The target was damage-inducible protein DinB, a bacterial protein, and the binder was a 73-residue minibinder.

Target sequence: MQDQLLETWRIHNRINLYLLAAINPEALAACLTKKGRNVADQFAHLHNVRLMWLSVAAPDLVVGLEKIEKGTLLSPTELEFALAASGEAMEKLLQRGIDTGKIKGFKPNVTAFLGYVISHESHHRGQIMLTLKLAGQMVDKKVQFGMWEWGTR

Starting binder sequence: MKLTEDELVELIQRAFDRLDDDSDEDEVVEEILDLFREYDDEDGALEVLIAVVEDRDDDAEKVFYRVIDAAFQ

Co-folded model of the target and the binder:
């Protein structure tokens, strides 16, 4: 049962990485609104919020992870590395939550925490997809459908 | 008498709104720590703090980490 919580997080993070890898690097600068986050900043935001939770609940797991400053020109590979690294740290946090029965700074339970962070990141992924569509930079339909193939990614 | 969750959200947002003006960062940090002591639900207060900070600027994030260091480490 606990293995399914960790597997769910791993799949979710691989879906984010799968999408990121398919985005044309030029589209990383696209914005939905002039004052909002561009696509790169949206992925960076996912990473930065993970670091906030790690800093509260497992400060040792945030050692060596760096916040991505807004407007930093990261390559797709640098964004992928950051999301993979913070994703691994979040997995370790989830394992600790399973072992101890709680995530410091969160209620009511570890399963709800998993749902909360996936919901938050999926919210921003929706904004990324809308931004790409309006910019004429949407990923191929194979990728669009592939994000829903949780048994494959 | 303890704060409600709605009151905590409002007071934390007002503290961060002052950070954008001439407010001393140290004063904002201390105000948030006082709110945490009054709220009497540490996990609830942390969730609210993260929710407020995540859509704000780098100055707000700096305050967040200072509050975490002072309150928990």

Every structure and every shift in binding described here was computed, and none was confirmed by measurement.

## Mutant 1: phenylalanine 64 to methionine

Adding phenylalanine 64 to methionine to the binder was predicted to make binding weaker. The position lies in helix 4. The substitution exchanged a flat aromatic ring for a slimmer, flexible side chain that is still hydrophobic. Neither version gave a modelled pose firm enough to trust, so contacts could not explain the result. Phe64 stayed in the running best.

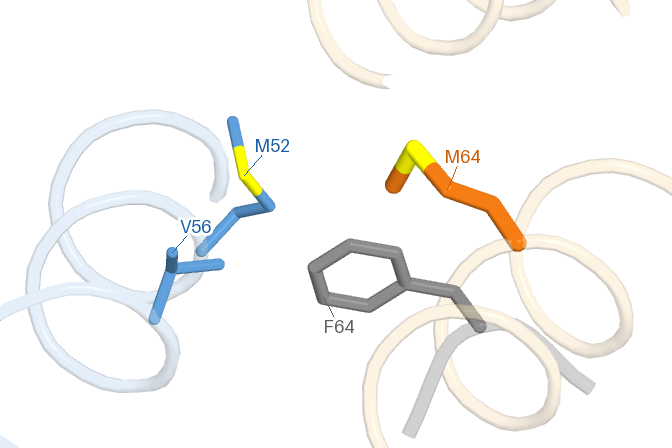
Phenylalanine 64 to methionine, with the old side chain in gray, the new one in orange, and target residues Met52 and Val56 in blue. The close-ups each come from a single predicted structure, whose polar contacts are dashed; the discussion ignores those that don't recur across predictions.

## Mutant 2: glutamate 47 to leucine and aspartate 58 to tyrosine

Glutamate 47 to leucine with aspartate 58 to tyrosine left the binder's predicted hold on the target, versus the running best, about as it was. Residue 47 sits in helix 3 and residue 58 in helix 4. Both substitutions removed a negative charge, one for a greasy side chain and the other for an aromatic ring with a hydroxyl. The placement of the binder was still uncertain, so the model could not show whether one change had offset the other. Neither was carried forward.

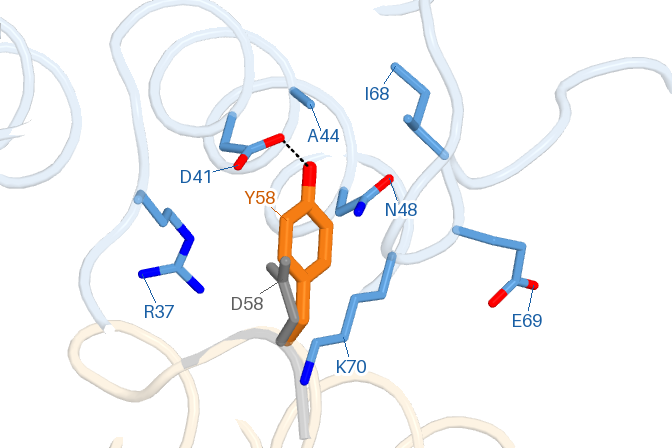
Aspartate 58 to tyrosine, with the old binder laid onto the new pose, near target residues Arg37, Asp41, Ala44, Asn48, Ile68, Glu69 and Lys70.

## Mutant 3: aspartate 43 to asparagine

In our computational screen, aspartate 43 to asparagine was predicted to weaken binding. This helix 3 substitution kept the side chain's size almost unchanged but removed its negative charge. That made it a fairly clean test of charge, and the loss may have mattered. With no dependable pose on either side of the change, however, no contact could be cited in support. Asp43 was kept.

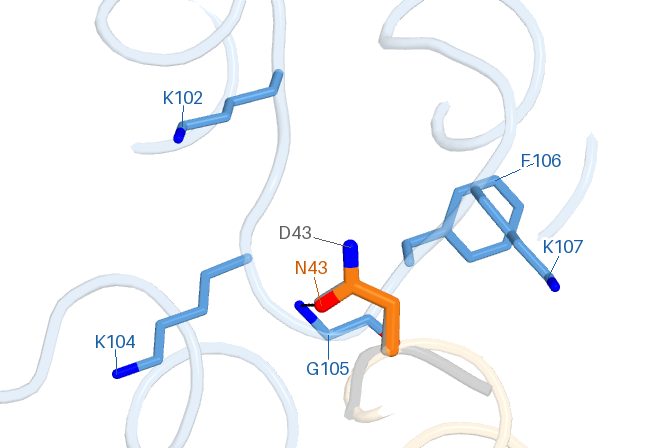
Aspartate 43 to asparagine, near target residues Lys102, Lys104, Gly105, Phe106 and Lys107.

## Mutant 4: glutamate 42 to histidine and aspartate 43 to alanine

The predicted affinity of the variant with glutamate 42 to histidine and aspartate 43 to alanine, set against the running best, came out behind. These neighbours in helix 3 both gave up an acidic side chain, one for an imidazole ring and the other for a small methyl group. The result was in keeping with a use for negative charge here, but the two substitutions came together and the pose was again unreliable. Glu42 and Asp43 both stayed.

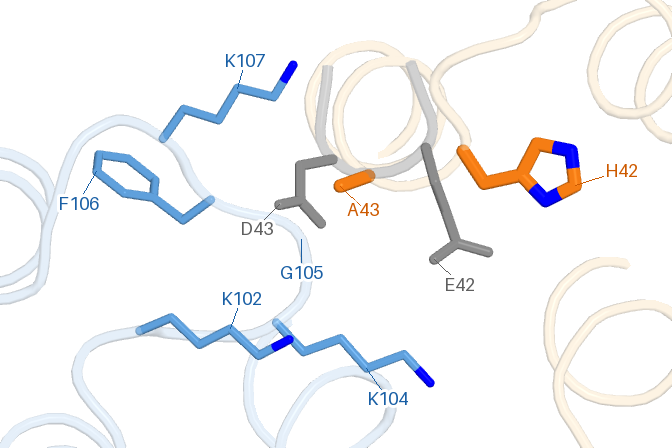
Glutamate 42 to histidine and aspartate 43 to alanine, near target residues Lys102, Lys104, Gly105, Phe106 and Lys107.

## Mutant 5: tyrosine 65 to tryptophan

When we introduced tyrosine 65 to tryptophan, what we saw was tighter predicted binding. In helix 4, the new Trp65 was modelled against the target's Leu51, Met52, Ser55 and Lys67. The old tyrosine had no trustworthy pose, so its contacts could not be compared. A likely reason is that tryptophan's larger aromatic surface suits the hydrophobic Leu51 and Met52. Trp65 joined the running best.

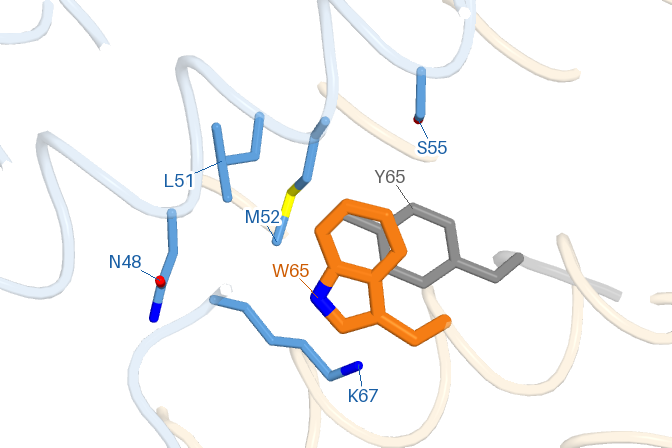
Tyrosine 65 to tryptophan, near target residues Asn48, Leu51, Met52, Ser55 and Lys67.

## Mutant 6: alanine 51 to glutamine

The alanine 51 to glutamine variant was presumed, on the model's prediction, to bind more strongly than the running best. At this helix 3 position, both the small alanine and the longer, polar glutamine made only slight contact with the target's Tyr116, so the direct contacts did not explain the gain. Elsewhere, the binder's Glu47 now rested against the target's Trp53 and Phe106, which may have helped. Gln51 was carried forward.

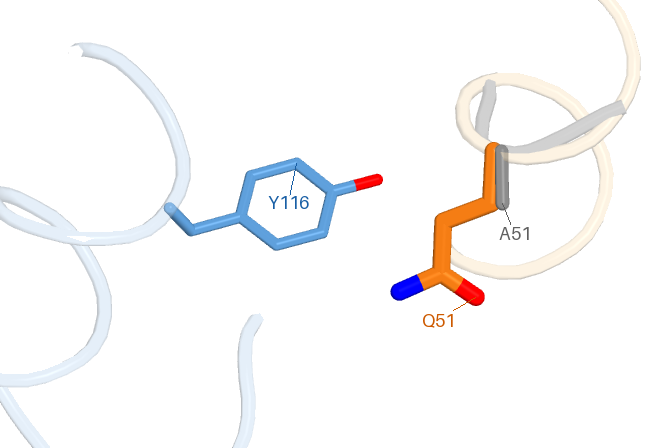
Alanine 51 to glutamine, near target residue Tyr116.

## Mutant 7: aspartate 43 to glutamate and phenylalanine 72 to arginine

Adding aspartate 43 to glutamate and phenylalanine 72 to arginine to the binder was predicted to make binding far tighter. In helix 3, Asp43 had touched the target's Lys104 and Gly105; Glu43 kept its negative charge and its contact with Lys104. Near the end of helix 4, Phe72 had held no steady contact, whereas the side chain of Arg72 formed a hydrogen bond to the backbone of the target's Ser55. The binder's Ile68 also came to rest on Ser55. The new polar bond probably contributed, but this mutant could not divide the credit. Both substitutions entered the running best.

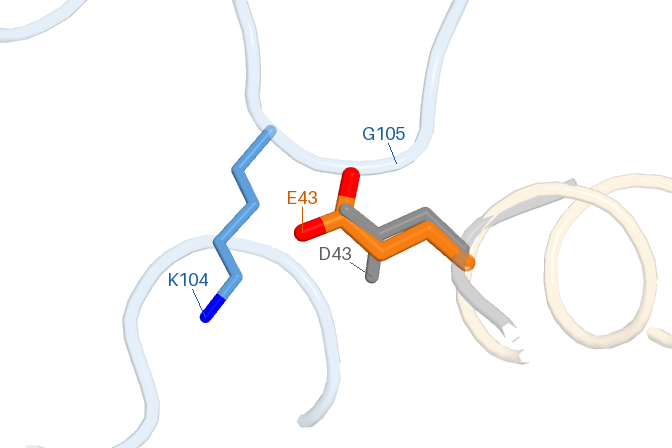
Aspartate 43 to glutamate, near target residues Lys104 and Gly105.

## Mutant 8: glutamate 43 to aspartate and aspartate 55 to histidine

Glutamate 43 to aspartate with aspartate 55 to histidine left the binder's predicted hold on the target, versus the running best, looser. Asp43 still lay against the target's Lys104. In the loop after helix 3, Asp55 had hydrogen-bonded to the target's His123, while His55 only grazed His120 and His123. Losing that bond may have cost something, though the pair left the cause open. Glu43 and Asp55 were retained.

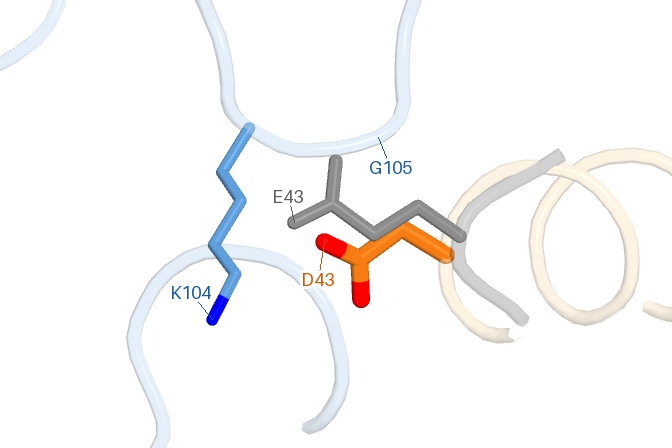
Glutamate 43 to aspartate, near target residues Lys104 and Gly105.

## Mutant 9: glycine 44 to glutamine and glutamate 54 to alanine

In our computational screen, glycine 44 to glutamine with glutamate 54 to alanine was predicted to weaken binding. Both positions are in helix 3. Gly44 had no steady contact, and Gln44 gained just a light one with the target's Lys107. Glu54 had touched the target's Val49, Tyr116 and His120 and hydrogen-bonded to Tyr116. Ala54 lost both interactions with Tyr116, but its backbone still hydrogen-bonded to His45, His120 and His124. The lost side-chain bond was one possible cause, with the bulkier Gln44 another. Neither substitution was kept.

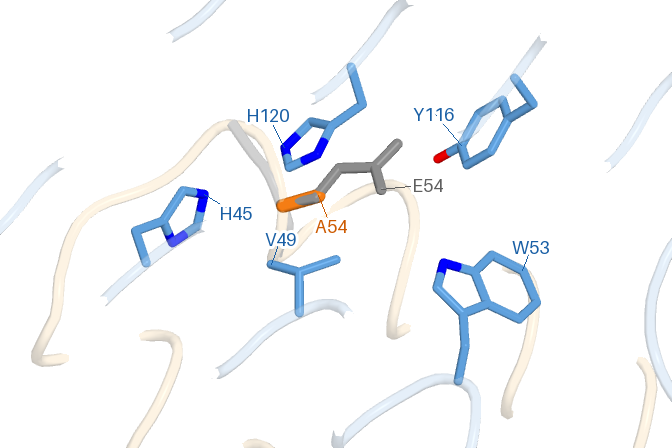
Glutamate 54 to alanine, near target residues His45, Val49, Trp53, Tyr116 and His120.

## Mutant 10: glutamate 43 to aspartate

The predicted affinity of the glutamate 43 to aspartate variant, set against the running best, came out behind. This time the substitution stood alone. Glu43 had rested firmly on the target's Lys104, whereas Asp43 made only light contact with Lys104 and Gly105. The charge was the same, so the shorter side chain is the likely reason. Glu43 stayed.

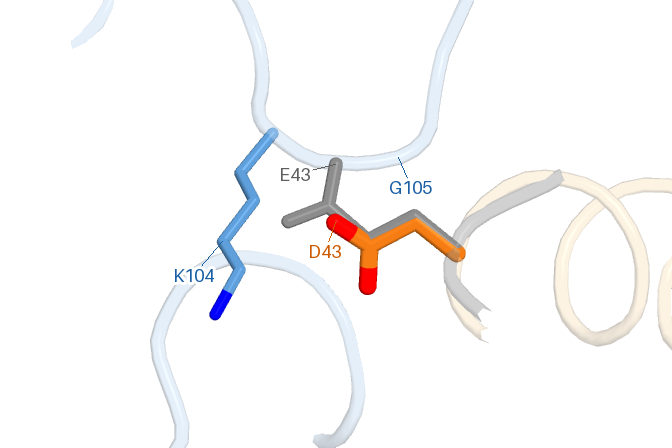
Glutamate 43 to aspartate as a single substitution, near target residues Lys104 and Gly105.

## Mutant 11: glutamate 47 to glycine and aspartate 58 to tyrosine

When we introduced glutamate 47 to glycine and aspartate 58 to tyrosine, what we saw was tighter predicted binding. Glu47 had lain against the target's Trp53, Gly105 and Phe106 and hydrogen-bonded to the backbone of Lys107; Gly47 kept only faint contact with Trp53 and Gly105. Asp58 had formed a salt bridge with the target's Arg37 but sat close to the like-charged Asp41. Tyr58 gave up that bridge and rested on Asp41 and Lys70.

Other binder residues gained contacts: Gln51 with the target's Tyr116, Asp55 with His123 and Phe64 with Val56. Trp65 lost its contact with Ser55. These gains may have outweighed the local losses, but neither substitution can take the credit alone. Both were carried forward.

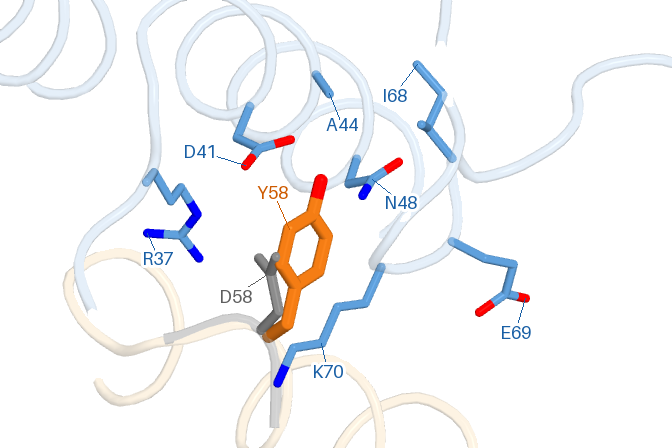
Aspartate 58 to tyrosine, near target residues Arg37, Asp41, Ala44, Asn48, Ile68, Glu69 and Lys70.

## Mutant 12: glutamate 43 to aspartate and aspartate 55 to histidine

The variant with glutamate 43 to aspartate and aspartate 55 to histidine was presumed, on the model's prediction, to bind about on par with the running best. Asp43 only skimmed the target's Val56, Lys104 and Gly105, where Glu43 had rested on Lys104. His55 lost the hydrogen bond to the target's His123 and lightly touched His120 and His123. These weaker contacts did not explain an even result. The running best kept Glu43 and Asp55.

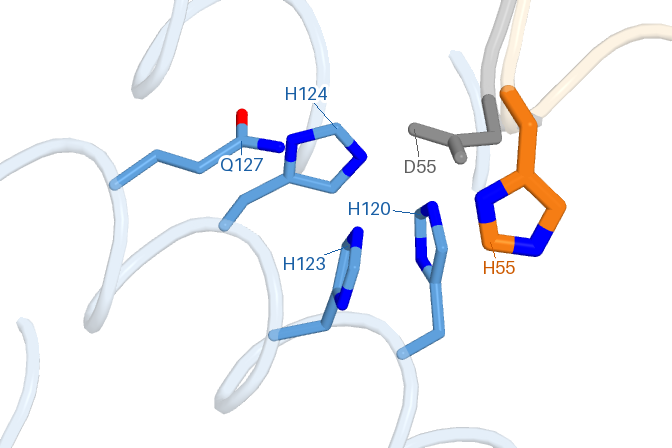
Aspartate 55 to histidine, near target residues His120, His123, His124 and Gln127.

## Mutant 13: glutamine 51 to asparagine and arginine 56 to glycine

Adding glutamine 51 to asparagine and arginine 56 to glycine to the binder was predicted to make binding far weaker. Gln51 had rested on the target's Trp53 and Tyr116; the shorter Asn51 only brushed Tyr116. In the loop, Arg56 had used its backbone to hydrogen-bond to the target's Arg37, and Gly56 held no steady contact. The whole binder also took up a different pose. Glycine's extra backbone freedom may have unsettled the loop, but the two effects could not be separated. Gln51 and Arg56 stayed.

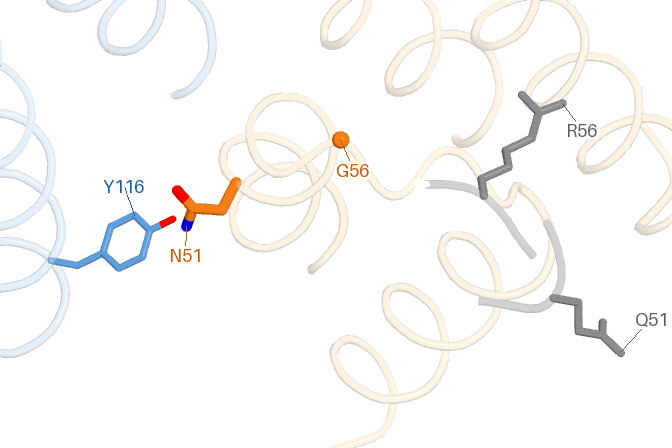
Glutamine 51 to asparagine and arginine 56 to glycine, with the old binder laid onto the new pose, near target residue Tyr116.

## Mutant 14: glutamine 51 to arginine and arginine 72 to methionine

Glutamine 51 to arginine with arginine 72 to methionine left the binder's predicted hold on the target, versus the running best, looser. Arg51 kept its contact with the target's Tyr116 but lost the one with Trp53. The side chain of Arg72 had hydrogen-bonded to the backbone of the target's Ser55 and Val56. Met72, which cannot replace those bonds, merely grazed Ser55 and Pro59. That loss was a plausible cause, though not an isolated one. Both original residues were kept.

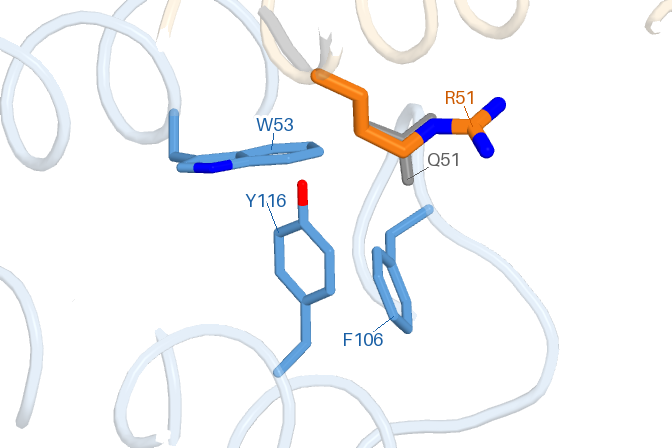
Glutamine 51 to arginine, near target residues Trp53, Phe106 and Tyr116.

## Mutant 15: glutamate 54 to alanine and tyrosine 58 to aspartate

In our computational screen, glutamate 54 to alanine with tyrosine 58 to aspartate was predicted to leave binding about unchanged. Ala54 lost the side-chain interactions with the target's Tyr116 but kept the backbone hydrogen bonds to His45, His120 and His124. Asp58 restored the salt bridge with the target's Arg37, along with the nearness to like-charged Asp41. Gains and losses may simply have balanced. Glu54 and Tyr58 remained.

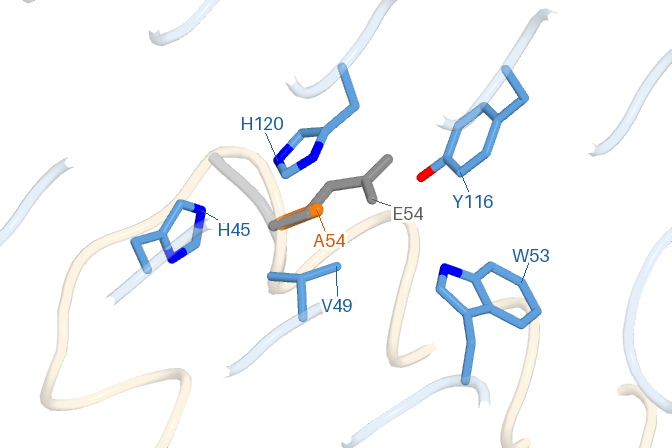
Glutamate 54 to alanine, near target residues His45, Val49, Trp53, Tyr116 and His120.

## Mutant 16: aspartate 55 to histidine and tyrosine 58 to aspartate

The predicted affinity of the variant with aspartate 55 to histidine and tyrosine 58 to aspartate, set against the running best, came out about even. His55 gave up the hydrogen bond to the target's His123 for faint contacts with His120 and His123. Asp58 regained the salt bridge with the target's Arg37 and still touched Lys70. The new charge pairing may have made up for the lost bond. Neither substitution was adopted.

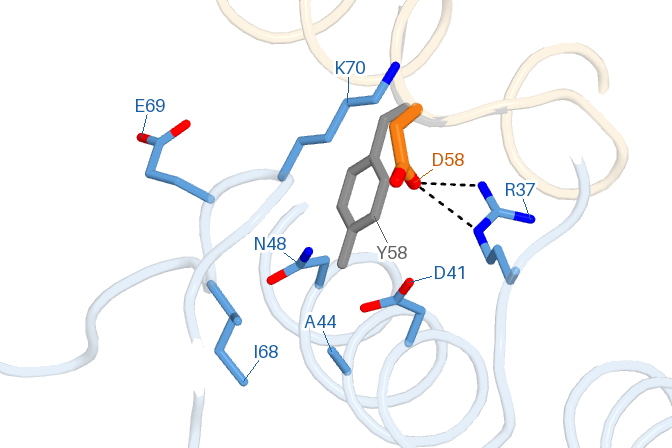
Tyrosine 58 to aspartate, near target residues Arg37, Asp41, Ala44, Asn48, Ile68, Glu69 and Lys70.

## Mutant 17: arginine 72 to isoleucine

When we introduced arginine 72 to isoleucine, what we saw was looser predicted binding. Ile72 held no steady contact, and the side-chain hydrogen bonds from Arg72 to the backbone of the target's Ser55 and Val56 were gone. The binder's Asp55 also lost its packing against the target's His123. Because isoleucine's side chain cannot hydrogen-bond, the missing polar contacts probably account for much of the drop. Arg72 stayed.

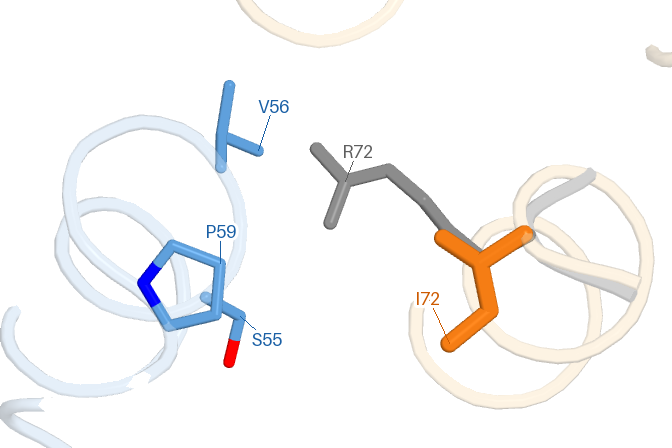
Arginine 72 to isoleucine, near target residues Ser55, Val56 and Pro59.

## Mutant 18: glutamate 54 to alanine

The glutamate 54 to alanine variant was presumed, on the model's prediction, to bind about on par with the running best. Ala54 lost contact with the target's Val49 and Tyr116, including the hydrogen bond to Tyr116, but still touched His120. Its backbone hydrogen bonds to His45, His120 and His124 survived, which may be why trimming the side chain cost so little. Glu54 was kept.

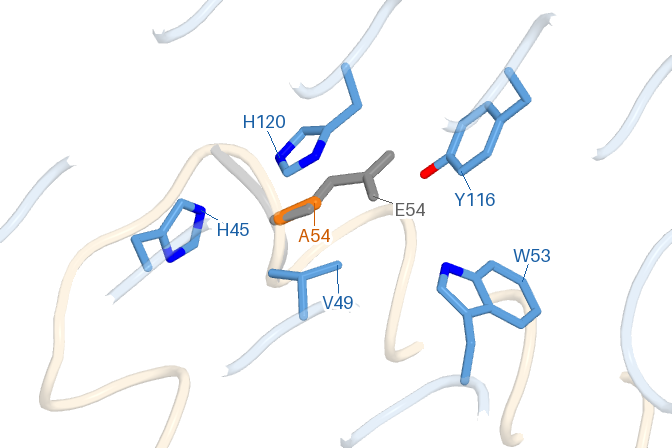
Glutamate 54 to alanine as a single substitution, near target residues His45, Val49, Trp53, Tyr116 and His120.

## The final design

The overall best was the mutant 11 design, carrying Glu43, Gly47, Gln51, Tyr58, Trp65 and Arg72. It was predicted to bind far more strongly than the starting binder.

Final binder sequence: MKLTEDELVELIQRAFDRLDDDSDEDEVVEEILDLFREYDDEEGALGVLIQVVEDRDYDAEKVFWRVIDAARQ

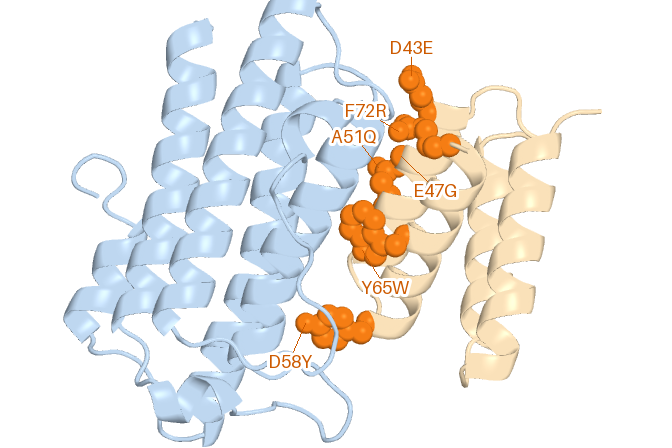
The whole final complex, with the target in pale blue, the binder in pale orange, and the side chains that differ from the start as orange spheres.

## What this target wants from a binder

The predictions favored a hydrophobic face from helices 3 and 4 set against the target's Leu51, Met52, Trp53 and Val56. Binder residues Leu46, Ile50, Val53, Phe64, Trp65 and Ile68 supplied it. Aromatic side chains did well at 64 and 65, where methionine lost to phenylalanine and tryptophan beat tyrosine.

Around that face, polar groups had particular jobs. Position 72 wanted a side chain that could hydrogen-bond to the backbone of the target's Ser55 and Val56; arginine did so, and isoleucine alone fared worse. Position 43, beside the target's Lys104, favored a negative charge, with glutamate better than aspartate when tested alone, although aspartate paired with His55 later came out even. Glu5 and Glu61 were modelled in salt bridges with the target's Lys107 and Arg37, but neither was varied.

Some positions were more tolerant or less settled. Glu54 could lose its side chain at little predicted cost while its backbone bonds held. Tyrosine and aspartate at 58 looked interchangeable, though only in paired tests. Glutamine at 51 improved on alanine, while asparagine and arginine there were tried only beside other changes. Histidine at 55 weakened contact with His123 without a consistent penalty.

The predictions advised against removing the charge at 43, replacing Arg72 with a greasy side chain, and combining asparagine 51 with glycine 56.